# Refining a minibinder against a glycerol-3-phosphate responsive antiterminator

The starting design was a helical minibinder of 84 residues, modelled against a glycerol-3-phosphate responsive antiterminator from unclassified Chloroflexota.

Target sequence, possibly a single domain of the protein: MTLPTISKLPPALFERRIIPAMRSPGDLDRVLALDLPAAIMLKGDIFDIERVLNRAQGKPAILLHIDLMEGIGRDKAGLAYLKQHFGIGGIVSTRSNLIKEARSLGLISILRFFVLDSAAYSTGVHLLNSLQPDAVEMLPGVAVPYIKDLLTQDVKLPVIASGLIRTDQAIREVLAAGADAVSTSRPELWQFRP

Starting binder: NRFRDFFAIFDKILKRALKENDAKAESFLKFLRTVRRKYAKYYNDDDDDDDDDDDDDDDGFGGGFTKEDLDEDFDRLSAFFDDQ

Computed backbone of the complex, before any changes:
């Protein structure tokens, strides 16, 4: 595992290796109790965002999966508003324009990358090299052990594995294969200790 | 090699994740095949598609082919995996 020279992720993330992904604001109490450095908000509307951010207040840093948010524009103005008024830590997105805008605003930028087939993987690697996000989130995360040699060769950015990871043992296998962290919406996995 | 090994067993991984709900798994796999085709055509359109081999079910006269269409498909993939 190689730490990125341009990463903006909290340093403690690499010690804990887990990023809880909240499916609703109702998950927040449980996330706050874990004292983790970051969490992802997977979906919601602008009122959900307000409720979560008012309570988190930067600890954990909240990363918004902007692609499934409602009530805010998916553009530079929307991201600037979220940063200025709510203090979001960054975003997760499949959309290259939003990754560029997040970078220009000083937000953490995480490119969501689907491992659809070998052609999509190759095209996606070229895209992430052009965009230079702070990290890449790969889905489904269970694919990582099968492509670890390719990831070591092709991807020099931090890798967050997410999707279909159902046990502590699967987390260990994915991390051993080269992922730097795991993101999961399964609360029973949030207490994972490396 | 190993990349192909994953996709050879991906159907089984997906069906297990859906608790053996074969109809839901089949529906998602059909959706994935559509996304793979759109992705390949959008980024590698110089390659000849296998149009001559399809049933010609005209699910898109090329109009469902934009970056915005692919983004919508990615949103559906995100929603699926996030709910896993």
């Amino acid at each position: 595992m190689t730490l990125p020279t341009i990463s903006k992720l909290p340093p403690a993330l690499f010690e804990r290796r887990i990023i809880p992904a909240m499916r609703s604001p109702g998950d927040l109490d449980r996330v706050l109790a874990l004292d983790l450095p970051a969490a992802i908000m997977l979906k919601g509307d602008i009122f959900d965002i307000e409720r979560v951010l008012n309570r988190a207040q930067g600890k954990p840093a909240i990363l918004l999966h902007i692609d499934l948010m409602e009530g805010i524009g998916r553009d530079k103005a929307g991201l600037a508003y979220l940063k200025q008024h709510f203090g979001i830590g960054g975003i997760v997105s499949t959309r290259s324009n939003l990754i560029k805008e997040a970078r220009s605003l000083g937000l953490i930028s995480i490119l969501r990358f689907f491992v659809l087939d070998s052609a999509a993987y190759s095209t996606g690697v070229h895209l992430l090299n052009s965009l230079q996000p702070d990290a890449v989130e790969m889905l489904p995360g269970v694919a990582v052990p099968y492509i670890k040699d390719l990831l070591t060769q092709d991807v020099k950015l931090p890798v967050i594995a997410s999707g279909l990871i159902r046990t502590d043992q699967a987390i260990r296998e994915v991390l051993a294969a080269g992922a730097d962290a795991v993101s999961t919406s399964r609360p029973e996995l949030w207490q994972f200790r490396p | 090699n190993r990349f192909r090994d994953f996709f050879a067993i991906f159907d089984k991984i997906l069906k297990r994740a859906l608790k053996e709900n074969d109809a839901k798994a089949e529906s998602f796999l059909k959706f994935l095949r559509t996304v793979r085709r759109k992705y390949a055509k959008y980024y590698n359109d110089d390659d000849d598609d296998d149009d001559d081999d399809d049933d010609d079910d005209d699910d898109g006269f090329g109009g469902g082919f934009t970056k915005e269409d692919l983004d919508e498909d990615f949103d559906r993939l995100s929603a699926f995996f996030d709910d896993q």

On binder helix 1, F3, F6 and F7 covered a largely hydrophobic surface including target V115, L116, Y121 and Y146. On helix 2, R36 hydrogen-bonded to the backbone of target L116. Helix 4 gathered F74, L77 and F81 around target F114, while nearby polar residues met target R95 and R112.

All structures were predicted, and all outcomes came from comparing computed interfaces, with nothing measured.

## Step 1: F74T/L77W

Scoring of F74T/L77W against the target placed its predicted binding far below that of the starting design. Binder F74 had rested against target T94 and F114, which the small threonine hardly reached. W77 kept the leucine's contact with target F114 and added L116, while binder Y39 and Y43 let go of target T123.

Losing an aromatic ring at 74 or fitting a bulky one at 77 could each have been costly. Neither substitution was kept.

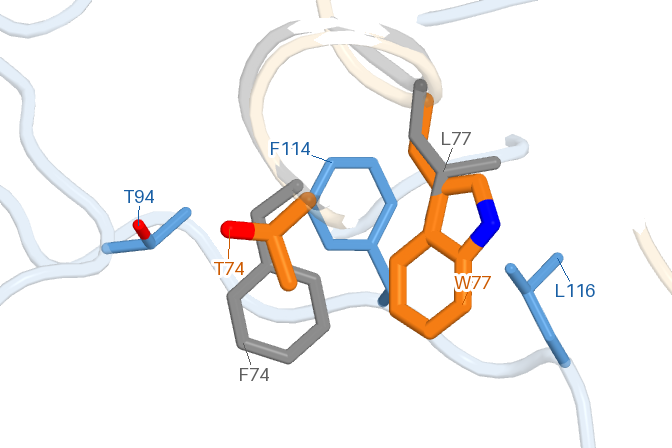
F74T/L77W beside target T94, F114 and L116, with old side chains in gray, new ones in orange and target residues in blue. Each close-up shows one of several predicted models, with close polar atoms joined by dashes; the discussion ignores those that don't recur across predictions.

## Step 2: S78I

Per the model, S78I probably lowered affinity by a wide margin. Binder S78 had hydrogen-bonded to target R112. Isoleucine instead pressed against target H65, T94, R112 and F114, and binder F74 lost touch with target T94.

The branched side chain likely crowded a polar site while removing a useful hydroxyl, so touching more residues brought no benefit. Serine stayed.

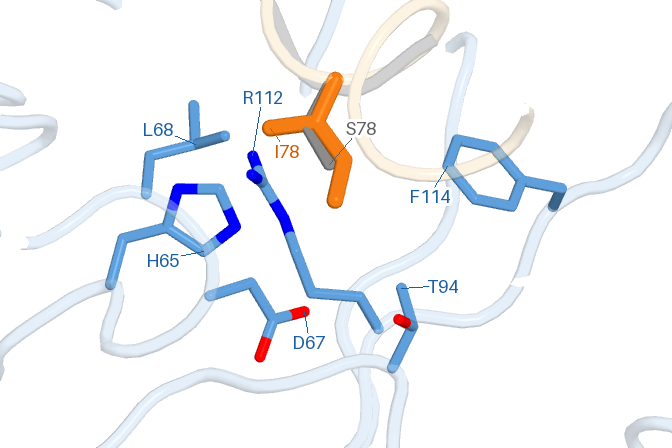
S78I among target H65, T94, R112 and F114.

## Step 3: A79I

The change was A79I, and the binder's predicted hold was neither appreciably tighter nor looser. Alanine had only grazed target L68, whereas isoleucine settled against it, and binder F6 picked up target V115. This extra packing apparently mattered little, and the substitution was not kept.

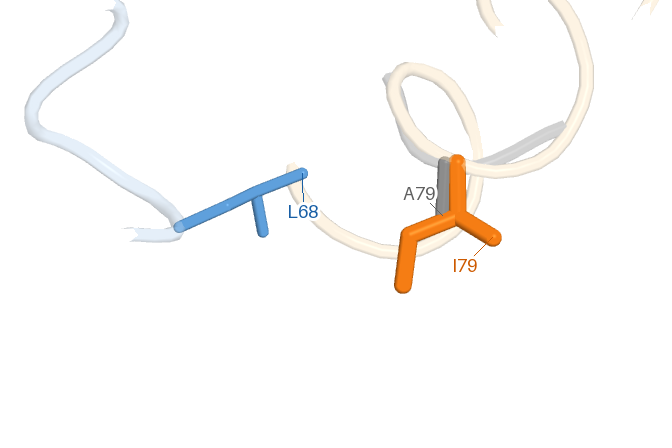
A79I next to target L68.

## Step 4: D75Y/S78Q

Basically, D75Y/S78Q pushed predicted binding sharply downward. Tyrosine at binder position 75 still touched target L68 and removed a negative charge close to target D67, but it gave up the salt bridge to target R95. Q78 lay against target R112 and F114 without serine's hydrogen bond, and binder D71 stopped packing against target R95.

Either substitution could have been responsible, although both replacements for S78 so far were larger and lost the same bond. The pair was dropped.

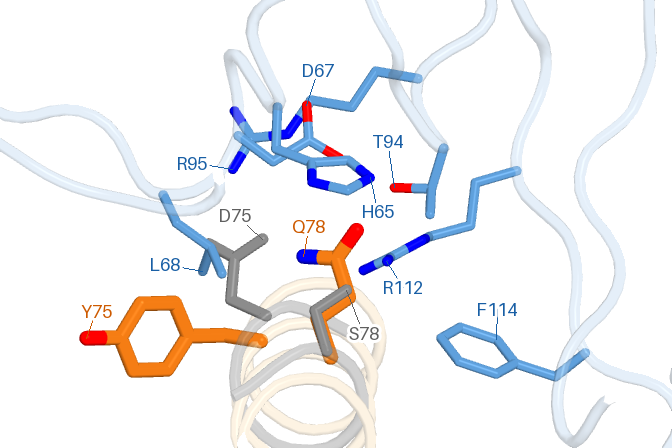
D75Y/S78Q with target D67, L68, R95, R112 and F114.

## Step 5: L77K/F81M

Binding after L77K/F81M was, by prediction, greatly reduced. Binder L77 and F81 had shared target F114, with F81 also reaching target L139, P140 and L164. The variant could not be placed reliably, so its contacts were unknown.

Burying a charged lysine and losing a flat aromatic ring were both plausible penalties. The starting design remained the best so far.

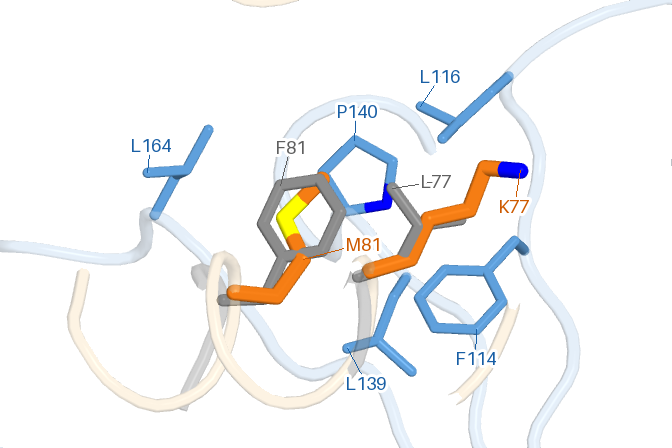
L77K/F81M with target F114, L116, L139, P140 and L164.

## Step 6: F81Y

Scoring placed F81Y above the best design so far in predicted binding. Tyrosine kept all of phenylalanine's partners: target F114, L139, P140 and L164. Elsewhere, binder F10 gained target V115 and L116, and binder V35 also reached L116. Binder F7 lost target L116, and binder I9 lost target Y146.

The added hydroxyl showed no hydrogen bond, so the benefit may have come from this wider repacking around a preserved ring. F81Y was carried forward.

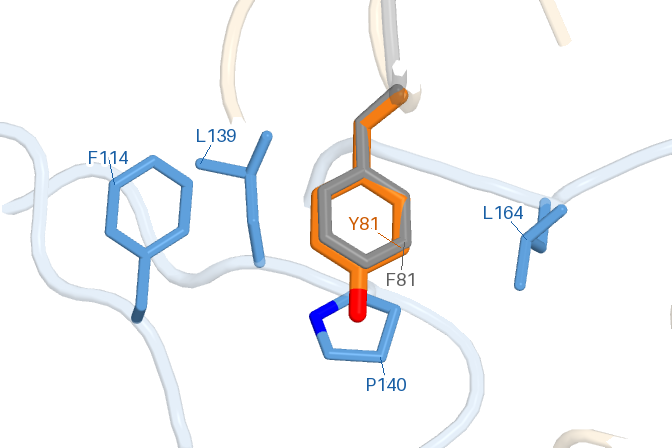
F81Y against target F114, L139, P140 and L164.

## Step 7: D50E

According to the model, D50E probably did not alter affinity. Position 50 lay in the binder's acidic helix 3, where neither aspartate nor the longer glutamate made lasting contact with the target. Aspartate was retained.

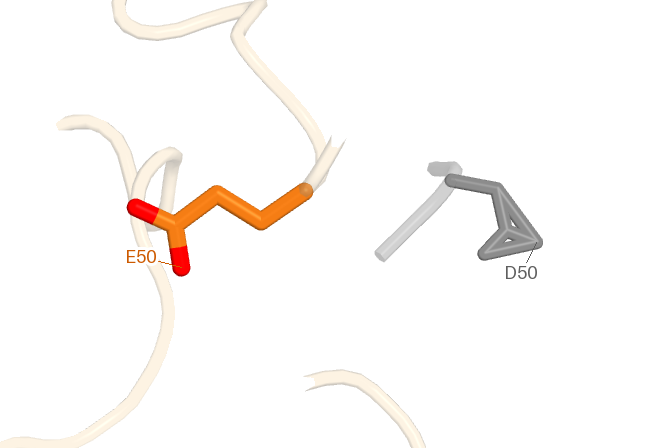
D50E, with the old binder laid onto the new pose and no target residue near enough to draw.

## Step 8: L77N/D82Y

With L77N/D82Y, the binder's modelled hold became much looser. Binder L77 had leaned on target F114, while D82 had touched target L42, formed a salt bridge with R112 and made a backbone hydrogen bond with S185.

No dependable arrangement emerged for the variant. Making position 77 polar or removing the charge at 82 could each explain the decline, and both substitutions were discarded.

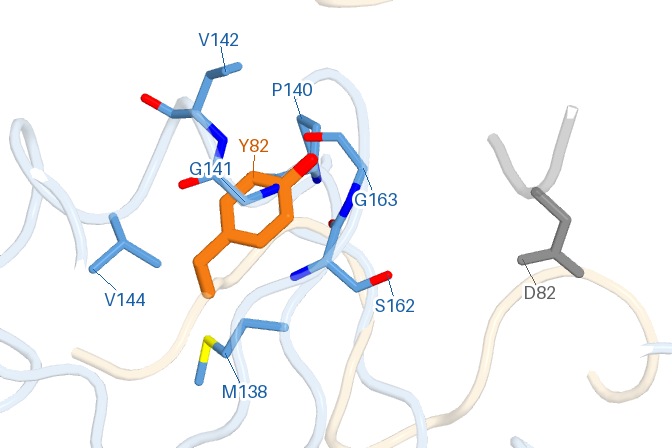
D82Y, with the variant laid onto the earlier design's pose, near target M138, P140, V142 and S162.

## Step 9: Y39F

Y39F moved predicted binding essentially nowhere. On binder helix 2, either ring lay against target L116, A120 and T123, suggesting that the hydroxyl contributed little. Tyrosine stayed.

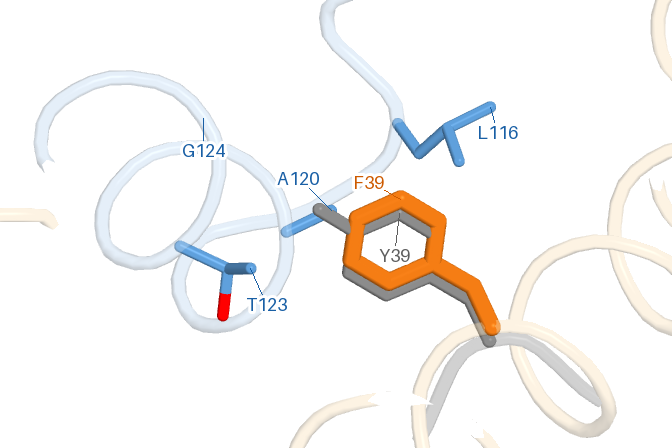
Y39F beside target L116, A120 and T123.

## Step 10: D71S

Predicted binding after D71S was, tentatively, unchanged. Binder D71 had formed a salt bridge with target R95, which serine only brushed, and binder L18 gained contact with target L164.

The bridge may have been dispensable because binder D75 also paired with that arginine. The substitution was not adopted.

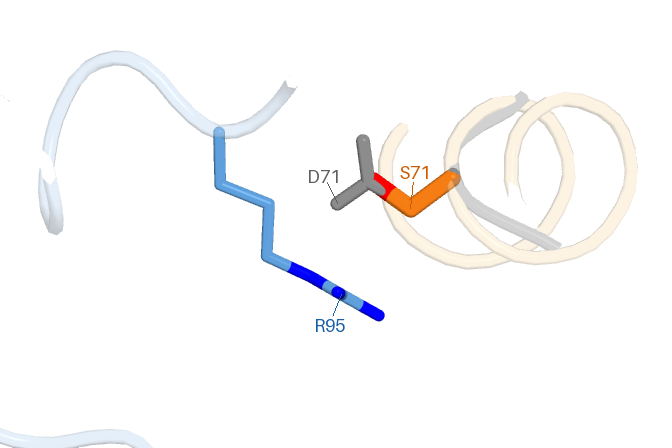
D71S next to target R95.

## Step 11: R2S/F3L

Scoring of R2S/F3L put its predicted binding above the best design so far. Binder R2 had lacked a stable partner, while serine lightly touched target L150. L3 kept phenylalanine's contacts with target S118, Y121 and L150. Further along the helix, binder F7 regained target L116 and binder L18 reached target L164.

Smaller side chains may have let helix 1 settle more comfortably, but neither substitution was tested alone. Both were carried forward with F81Y.

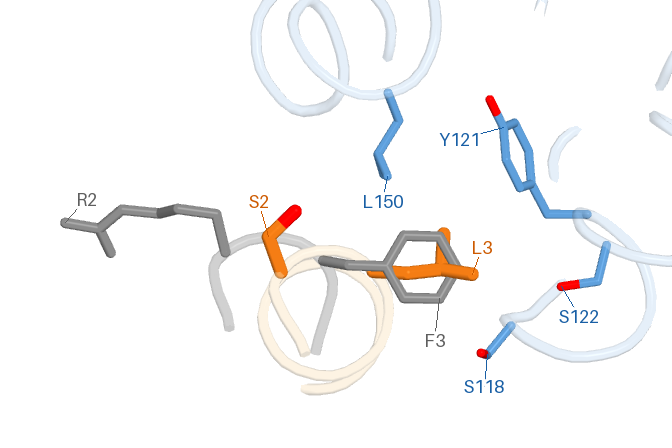
R2S/F3L near target S118, Y121, S122 and L150.

## Step 12: L77E

Per the model, L77E probably weakened affinity severely. Leucine had supplied a hydrophobic surface to target F114, and with glutamate the binder had no well-defined position on the target.

Here position 77 changed alone, and the likely cost was stripping water from a charge beside a nonpolar ring. The earlier lysine and asparagine variants fitted a dislike of polarity, while tryptophan may have been too large or let down by F74T. Leucine stayed.

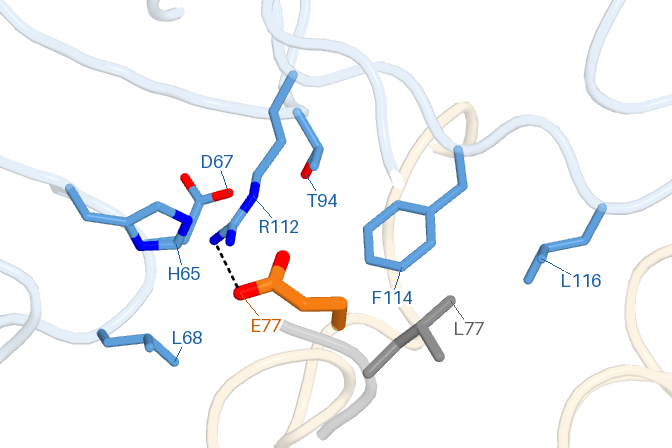
L77E with target residues including T94, R112, F114 and L116.

## Step 13: D50E/L77E

The change was D50E/L77E, and the expected hold on the target was far looser. Again, the complex was too uncertain for new contacts to be read. Binder D50 had no regular partner, and L77E alone had caused a large drop, so losing the leucine against target F114 was the likely cause. Neither substitution was kept.

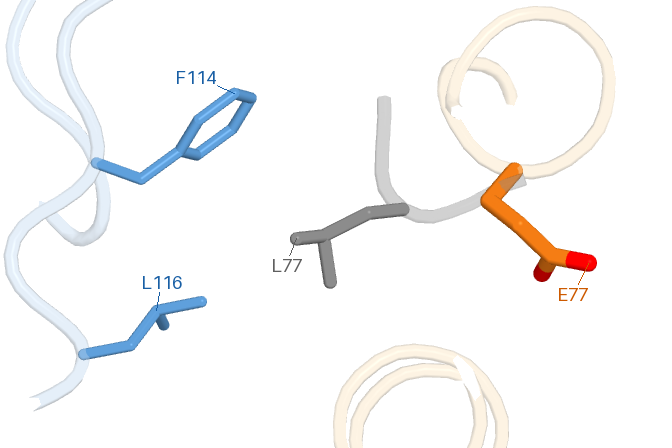
L77E beside target F114 and L116.

## Step 14: N1Q/D50E

Basically, N1Q/D50E left computed binding where it was. Neither binder position engaged the target consistently, before or after. Binder L18 lost target L164 without evident cost, and the pair was set aside.

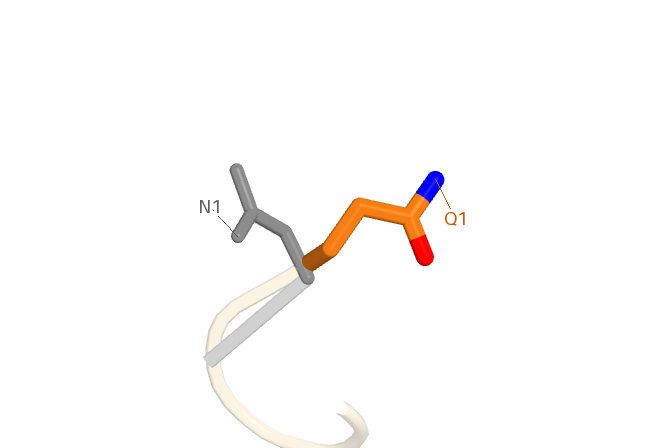
N1Q, with no target residue close enough to show.

## Step 15: D50E

Binding after D50E, now on the design carrying R2S/F3L/F81Y, was predicted to be about the same. Position 50 still had no lasting target contact. Binder Y43 gained target L127 with no apparent benefit, and aspartate stayed.

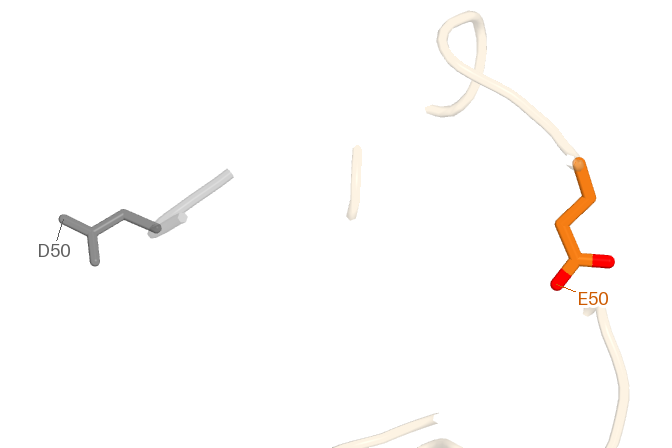
D50E, with the old binder superimposed on the new pose and no target residue within drawing range.

## What this target wants from a binder

The best design overall carried R2S/F3L/F81Y. It was predicted to bind better than the start, with a confidently modelled interface.

Final binder: NSLRDFFAIFDKILKRALKENDAKAESFLKFLRTVRRKYAKYYNDDDDDDDDDDDDDDDGFGGGFTKEDLDEDFDRLSAFYDDQ

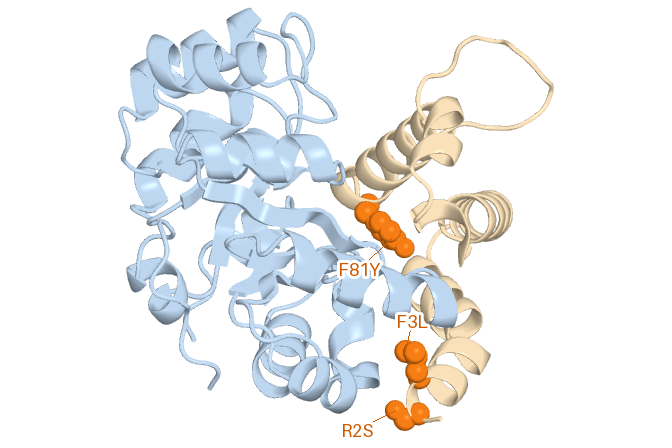
The whole final complex, with the target in pale blue, the binder in pale orange and side chains that differ from the start as orange spheres.

The predictions favored a hydrophobic cluster around target F114, made of binder F74, L77 and an aromatic ring at 81, where tyrosine beat phenylalanine. Beside it, they favored a small hydrogen-bonding serine at 78, facing target R112. Binder D75 and D82 supplied acids for target R95 and R112, although these two, like F74, were only changed alongside another position.

Across the rest of the interface, the favored design laid binder F6, F7, F10, V35 and Y39 around target V115 and L116, with binder R36 bonded to the target backbone. Either ring tried served at 39, and serine and leucine were preferred as a pair at 2 and 3. The substitutions tried at binder positions 1, 50, 71 and 79 made little difference.

The predictions argued most clearly against an acid at 77 and a bulky hydrophobe at 78. With less certainty, they also disfavored other polar residues at 77 and giving up the rings at 74 and 81 or the acids at 75 and 82.